# A minibinder meets a SnoaL-like domain

We begin with a 67-residue minibinder that lays a strand and a helix against its target, a SnoaL-like domain protein from Phaeobacter.

The target: MKNHERLYTWFHDVWINGRTELIEPMFHPDLNMKGPLHGAVTAAEDYAEVVMTLKARLTGLELEKTHGLDDGNLSCVRIHVTGTGFGGAGPLDYFGVLVVEFKDGQIRDFLSNFDYVTMLEQLGQLPPECLPICMTGERLIWASDAGKSGSSPDDERAQTPAQRT

The starting design: MLEYEGPNVRIRITPVDEDKFYSTIELFNEKGERVPVYVFEVKNYTDEKADFFFSYGIRVGEEYEKR

Every structure and binding outcome we discuss is computed, not measured.

The binder's fourth strand pairs with a target loop, V39 and E41 making backbone hydrogen bonds to target I141 and R139. Between them, F40 rests against target P127, I133 and L140. From the helix, F53, Y56 and V60 cover target I133 and P128, while K49 and R59 form salt bridges with target E138 and E129.

Throughout, residues numbered above 100 are the target's and the rest are the binder's. Each round modifies the best design so far, our reference, and is compared with it.

## Round 1: M1Q

Once M1Q is made, the binder is predicted to grip about as tightly as the reference. Neither side chain at this chain end holds on to the target. We keep the starting design.

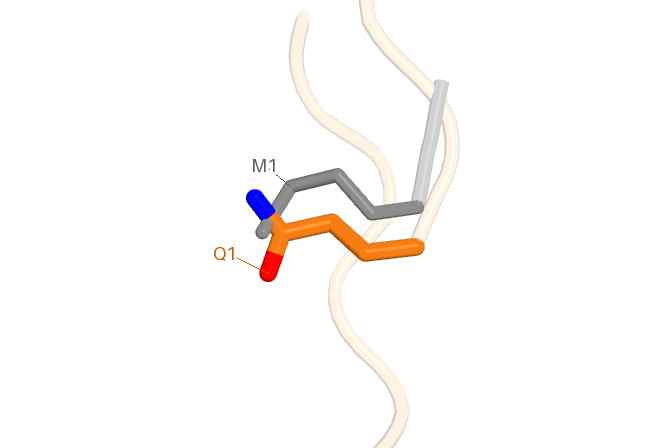
M1Q, old side chain gray and new one orange, with no target residue near enough to appear in blue. In every panel, a dashed line is a polar contact in that particular model; the text follows the consensus of the predictions, so the two can differ.

## Round 2: S23L+F53Y+S55A+I58K

With S23L+F53Y+S55A+I58K, predicted affinity is retained. On the helix, Y53 keeps phenylalanine's contacts with target I133 and E138 and adds a hydrogen bond to E138, for no evident net gain. The other positions stay off the interface, and the reference stands.

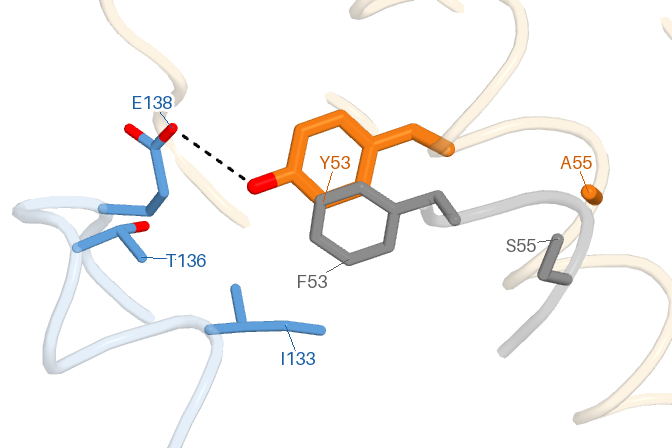
F53Y and S55A, with target I133, T136 and E138.

## Round 3: Y22N+F40Y+E41S+K49Y

Y22N+F40Y+E41S+K49Y seems to hurt predicted binding. The variant cannot be placed reliably, so we reason from the old contacts. It gives up the ring against target I141 and A146 and the charges that paired with R139 and E138, and any of these could matter. We discard it.

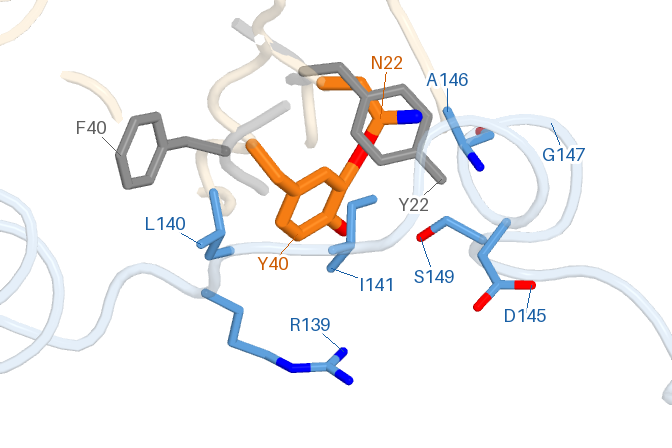
F40Y and Y22N laid onto the earlier pose, with target residues including R139, L140, I141 and A146.

## Round 4: M1Q+N8L+Y38W+K43N

Once M1Q+N8L+Y38W+K43N is made, the binder is predicted to grip far more tightly. On the fourth strand, W38 loses tyrosine's hydrogen bond to the target G124 backbone but sets a broader ring against L126 and P127. N43 makes a backbone hydrogen bond to target E138, which lysine only grazed. Loop positions 1 and 8 stay unengaged, and F52 leaves target I133 as the binder shifts.

Either strand substitution could contribute, but neither is isolated. All four enter the reference.

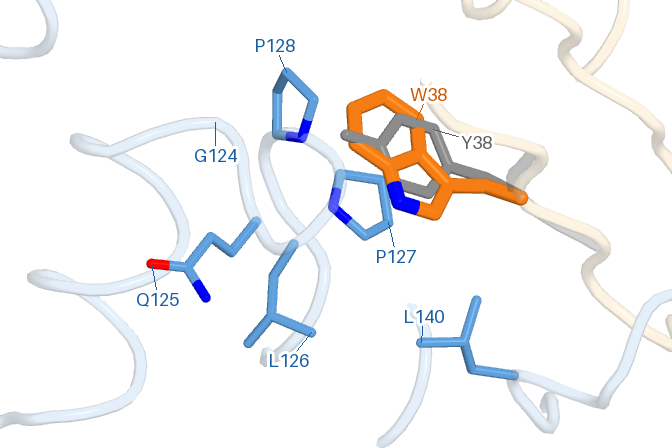
Y38W, with the old binder laid onto the new pose, beside target G124 through P128 and L140.

## Round 5: F40Y

With F40Y, modelled affinity holds steady. Tyrosine meets the same target P127, I133 and L140, and F52 returns to I133. The extra hydroxyl appears tolerated without being useful, so the reference keeps F40.

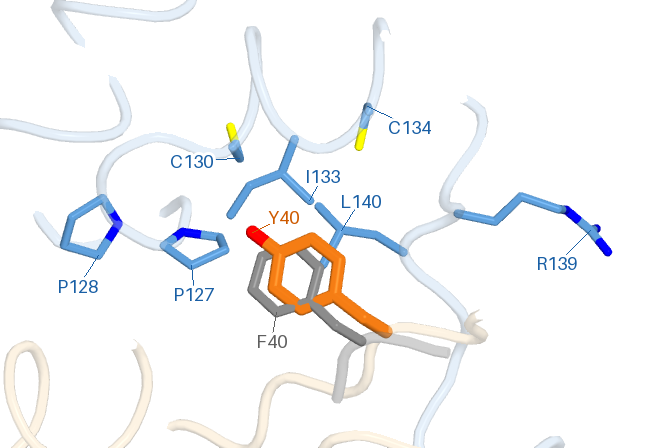
F40Y among target residues including P127, I133 and L140.

## Round 6: R12K+G32V+W38I+F40Y

R12K+G32V+W38I+F40Y seems to hurt predicted binding badly. I38 no longer reaches target L126, and Y40 loses P127. New hydrogen bonds from K12, Y22 and R67 to the target backbone do not compensate, and V32 is unengaged. Since F40Y alone is neutral, losing the ring at 38 is a reasonable suspect. Nothing carries forward.

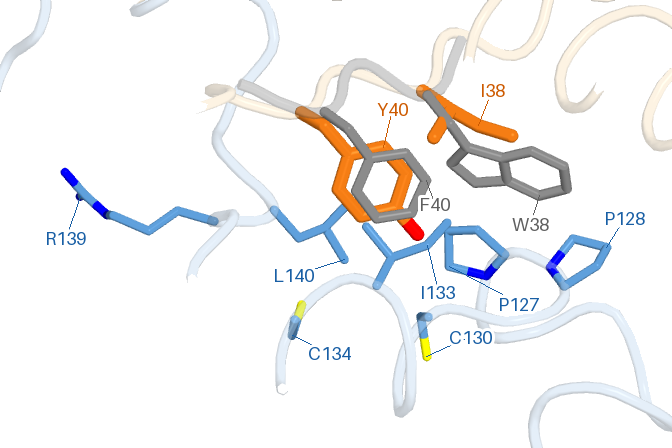
F40Y and W38I, with target residues including P127, I133 and L140.

## Round 7: L8N+W38F+N43R+Y56L

Make L8N+W38F+N43R+Y56L, and the predicted grip is far looser, with no dependable placement. Leucine cannot supply Y56's hydrogen bond to the target P128 backbone, and phenylalanine offers L126 and P127 less surface than tryptophan. N43, which bonded to target E138, also changes, so we cannot single out a cause. The reference stays.

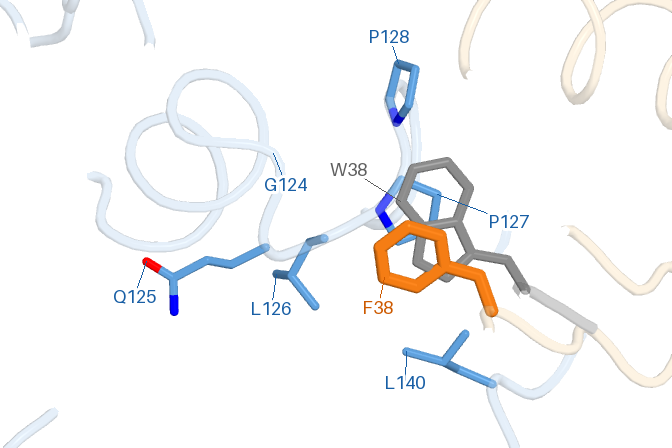
W38F beside target G124 through P128 and L140.

## Round 8: E33D

With E33D, computed affinity is retained. This loop residue shortens and keeps its charge, with no lasting target contact before or after. We keep E33.

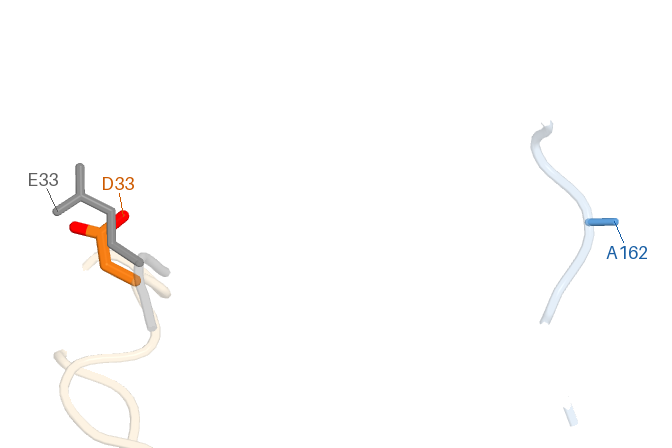
E33D, with target A162.

## Round 9: E26D+F40V+Y56L+V60I

E26D+F40V+Y56L+V60I seems to damage predicted binding severely, leaving no trustworthy arrangement to inspect. Valine probably underfills the space among target P127, I133 and L140. Both helix substitutions alter residues that lay against target P128, whereas E26 had no partner. Y56L now appears in two large losses, though never alone. We set this variant aside.

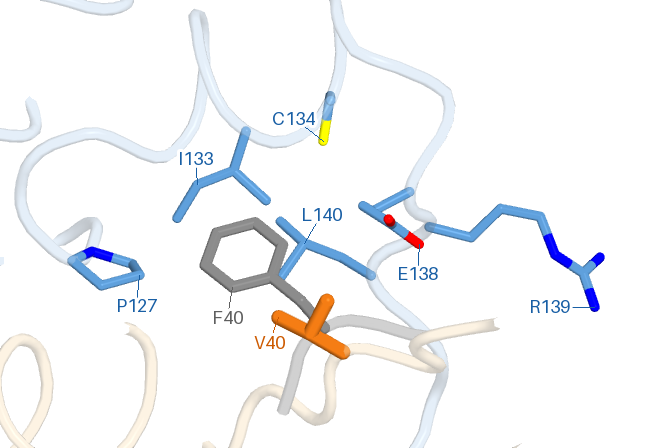
F40V, with target residues including P127, I133 and L140.

## Round 10: E3I+R12T+S23L+F40W

Once E3I+R12T+S23L+F40W is made, the binder is expected to grip more tightly. W40 keeps target P127, I133 and L140 and also reaches C130, C134, E138 and R139, suggesting that the larger ring fills room phenylalanine left open. The other substitutions, on the first three strands, make no steady contact. That makes F40W the likeliest contributor, without proving it. All four carry forward.

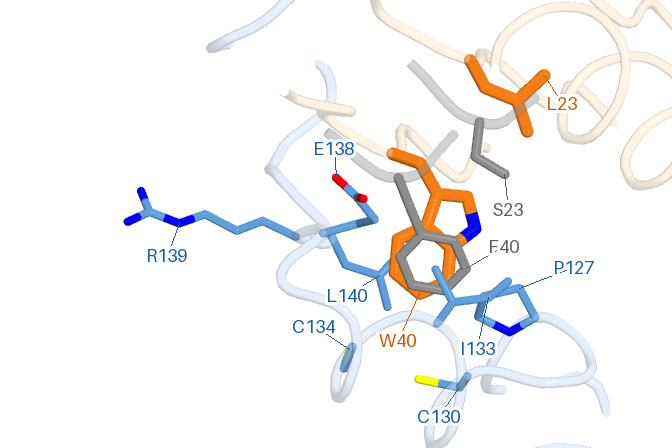
F40W and S23L, with target P127, C130, I133, C134 and E138 through L140.

## Round 11: Y4H+P7T+P15E+V42A

With Y4H+P7T+P15E+V42A, predicted affinity is greatly diminished. A42 only brushes target E138, where valine sat snugly. N43 loses its hydrogen bond there, and V39 loses target A146. H4, T7 and E15 make no steady contact, although replacing two prolines might affect the binder's own shape. The reference is unchanged.

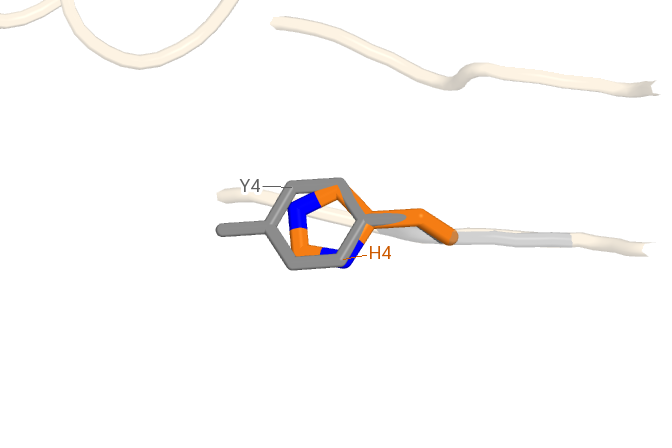
Y4H, with the old binder laid onto the new pose and no target residue close enough to draw.

## Round 12: I3M+E41D+F53T+V60A

I3M+E41D+F53T+V60A seems very harmful to predicted binding, and the binder's placement becomes uncertain. The helix substitutions shrink the side chains that covered target I133 and P128. Aspartate, a poor strand former, may also unsettle the pairing with target R139. Position 3 was off the interface. We adopt none of these.

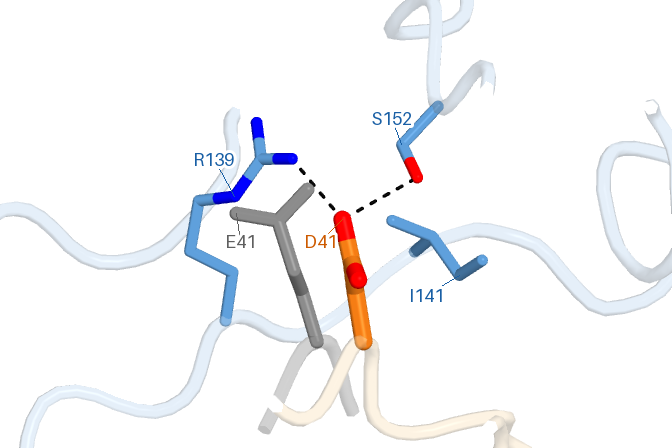
E41D, with target R139, I141 and S152.

## Round 13: P36Q

Once P36Q is made, the binder is predicted to grip more tightly. Proline made no steady contact from this early part of the fourth strand, whereas glutamine hydrogen-bonds to the target G124 backbone. Unlike proline, it can donate hydrogen bonds, which plausibly explains the gain even as R59 loses its salt bridge to target E129. Q36 joins the reference.

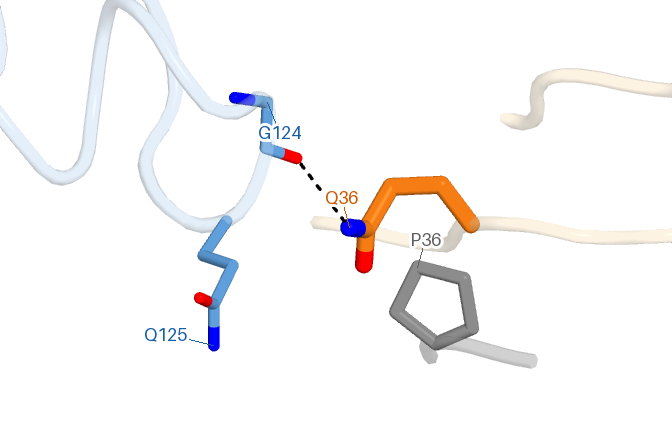
P36Q beside target G124 and Q125.

## Round 14: Y22G+E26D+V39A+E41F

With Y22G+E26D+V39A+E41F, modelled affinity falls sharply. The backbone pairing survives and R59 regains its salt bridge, while position 26 stays uninvolved. But G22 loses target I141 and A146, A39 loses A143 and A146, and W38 lets go of Q125. Pairing apparently needs side-chain packing around it. We keep the reference.

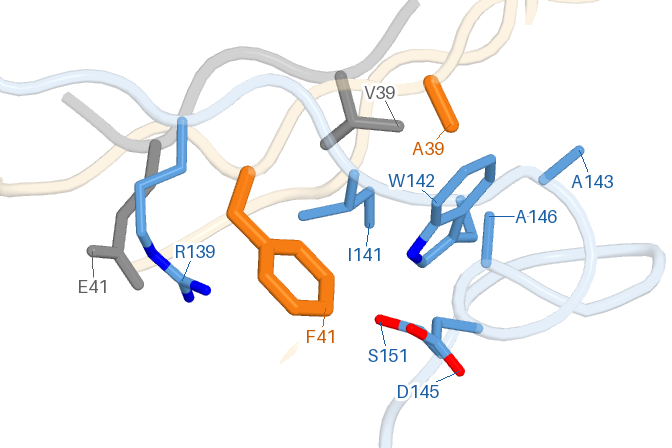
V39A and E41F, with target residues including R139, I141, A143 and A146.

## Round 15: I3E+R34E+W38Y+N43S

I3E+R34E+W38Y+N43S seems not to matter for predicted binding. Y38 still covers target L126 and P127, bonding to the backbone of G124 where tryptophan used Q125. S43 preserves the backbone bond to target E138, R59 regains E129, and neither new glutamate engages. Tyrosine serves well here, which cautions us against crediting round 4 to tryptophan alone. The reference stands.

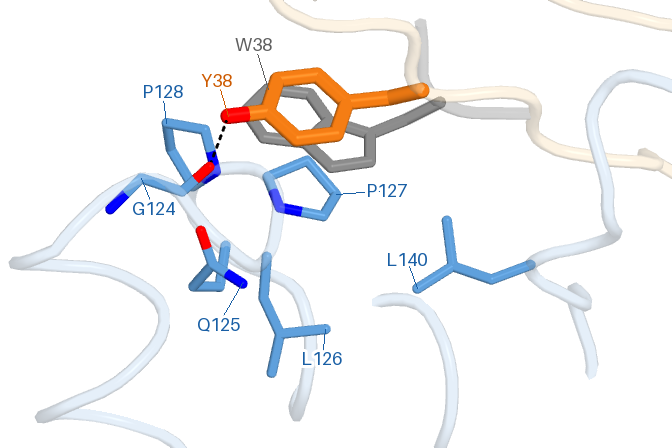
W38Y beside target G124 through P128 and L140.

## Round 16: R10M+E26P+E41S+F53L

Make R10M+E26P+E41S+F53L, and the predicted grip is far looser. The substituted sites do not explain this: S41 and L53 keep their target partners, and positions 10 and 26 have none. Elsewhere, Q36 and W38 lose their hydrogen bonds and V37 leaves target A143, though R59's salt bridge returns. Proline in the third strand may distort the sheet. We discard the variant.

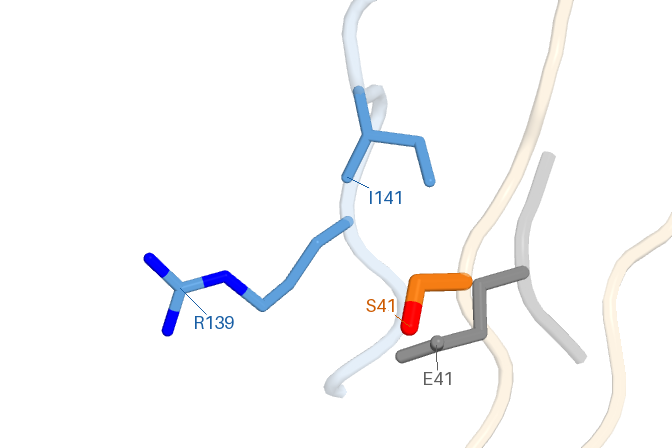
E41S, with target R139 and I141.

## What this target wants

The best design overall comes from round 13. It carries M1Q+E3I+N8L+R12T+S23L+P36Q+Y38W+F40W+K43N and is predicted to bind far better than the start, with a confidently modelled interface.

Its sequence: QLIYEGPLVRITITPVDEDKFYLTIELFNEKGERVQVWVWEVNNYTDEKADFFFSYGIRVGEEYEKR

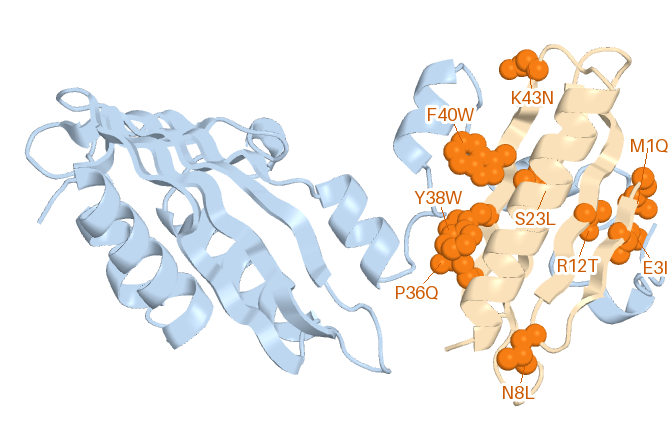
The final complex, target pale blue and binder pale orange, with side chains that differ from the start as orange spheres.

The predictions favor a fourth strand paired through V39 and E41 with target I141 and R139, and secured by hydrogen bonds at both ends. Glutamine at 36, the only substitution to improve matters on its own, reaches target G124, while asparagine or serine at 43 reaches E138. In between, they favor tryptophan or tyrosine at 38 over target L126 and P127, tryptophan at 40 beside I133 and L140, and valines at 39 and 42.

Around that strand, the favored designs keep Y22 against target I141 and A146, an aromatic ring at 53 on I133, Y56 and V60 at P128, and a positive K49 opposite E138. R59's salt bridge looks dispensable.

The predictions argue against shrinking these packing side chains or putting proline into the third strand, although those warnings come from substitutions made in groups.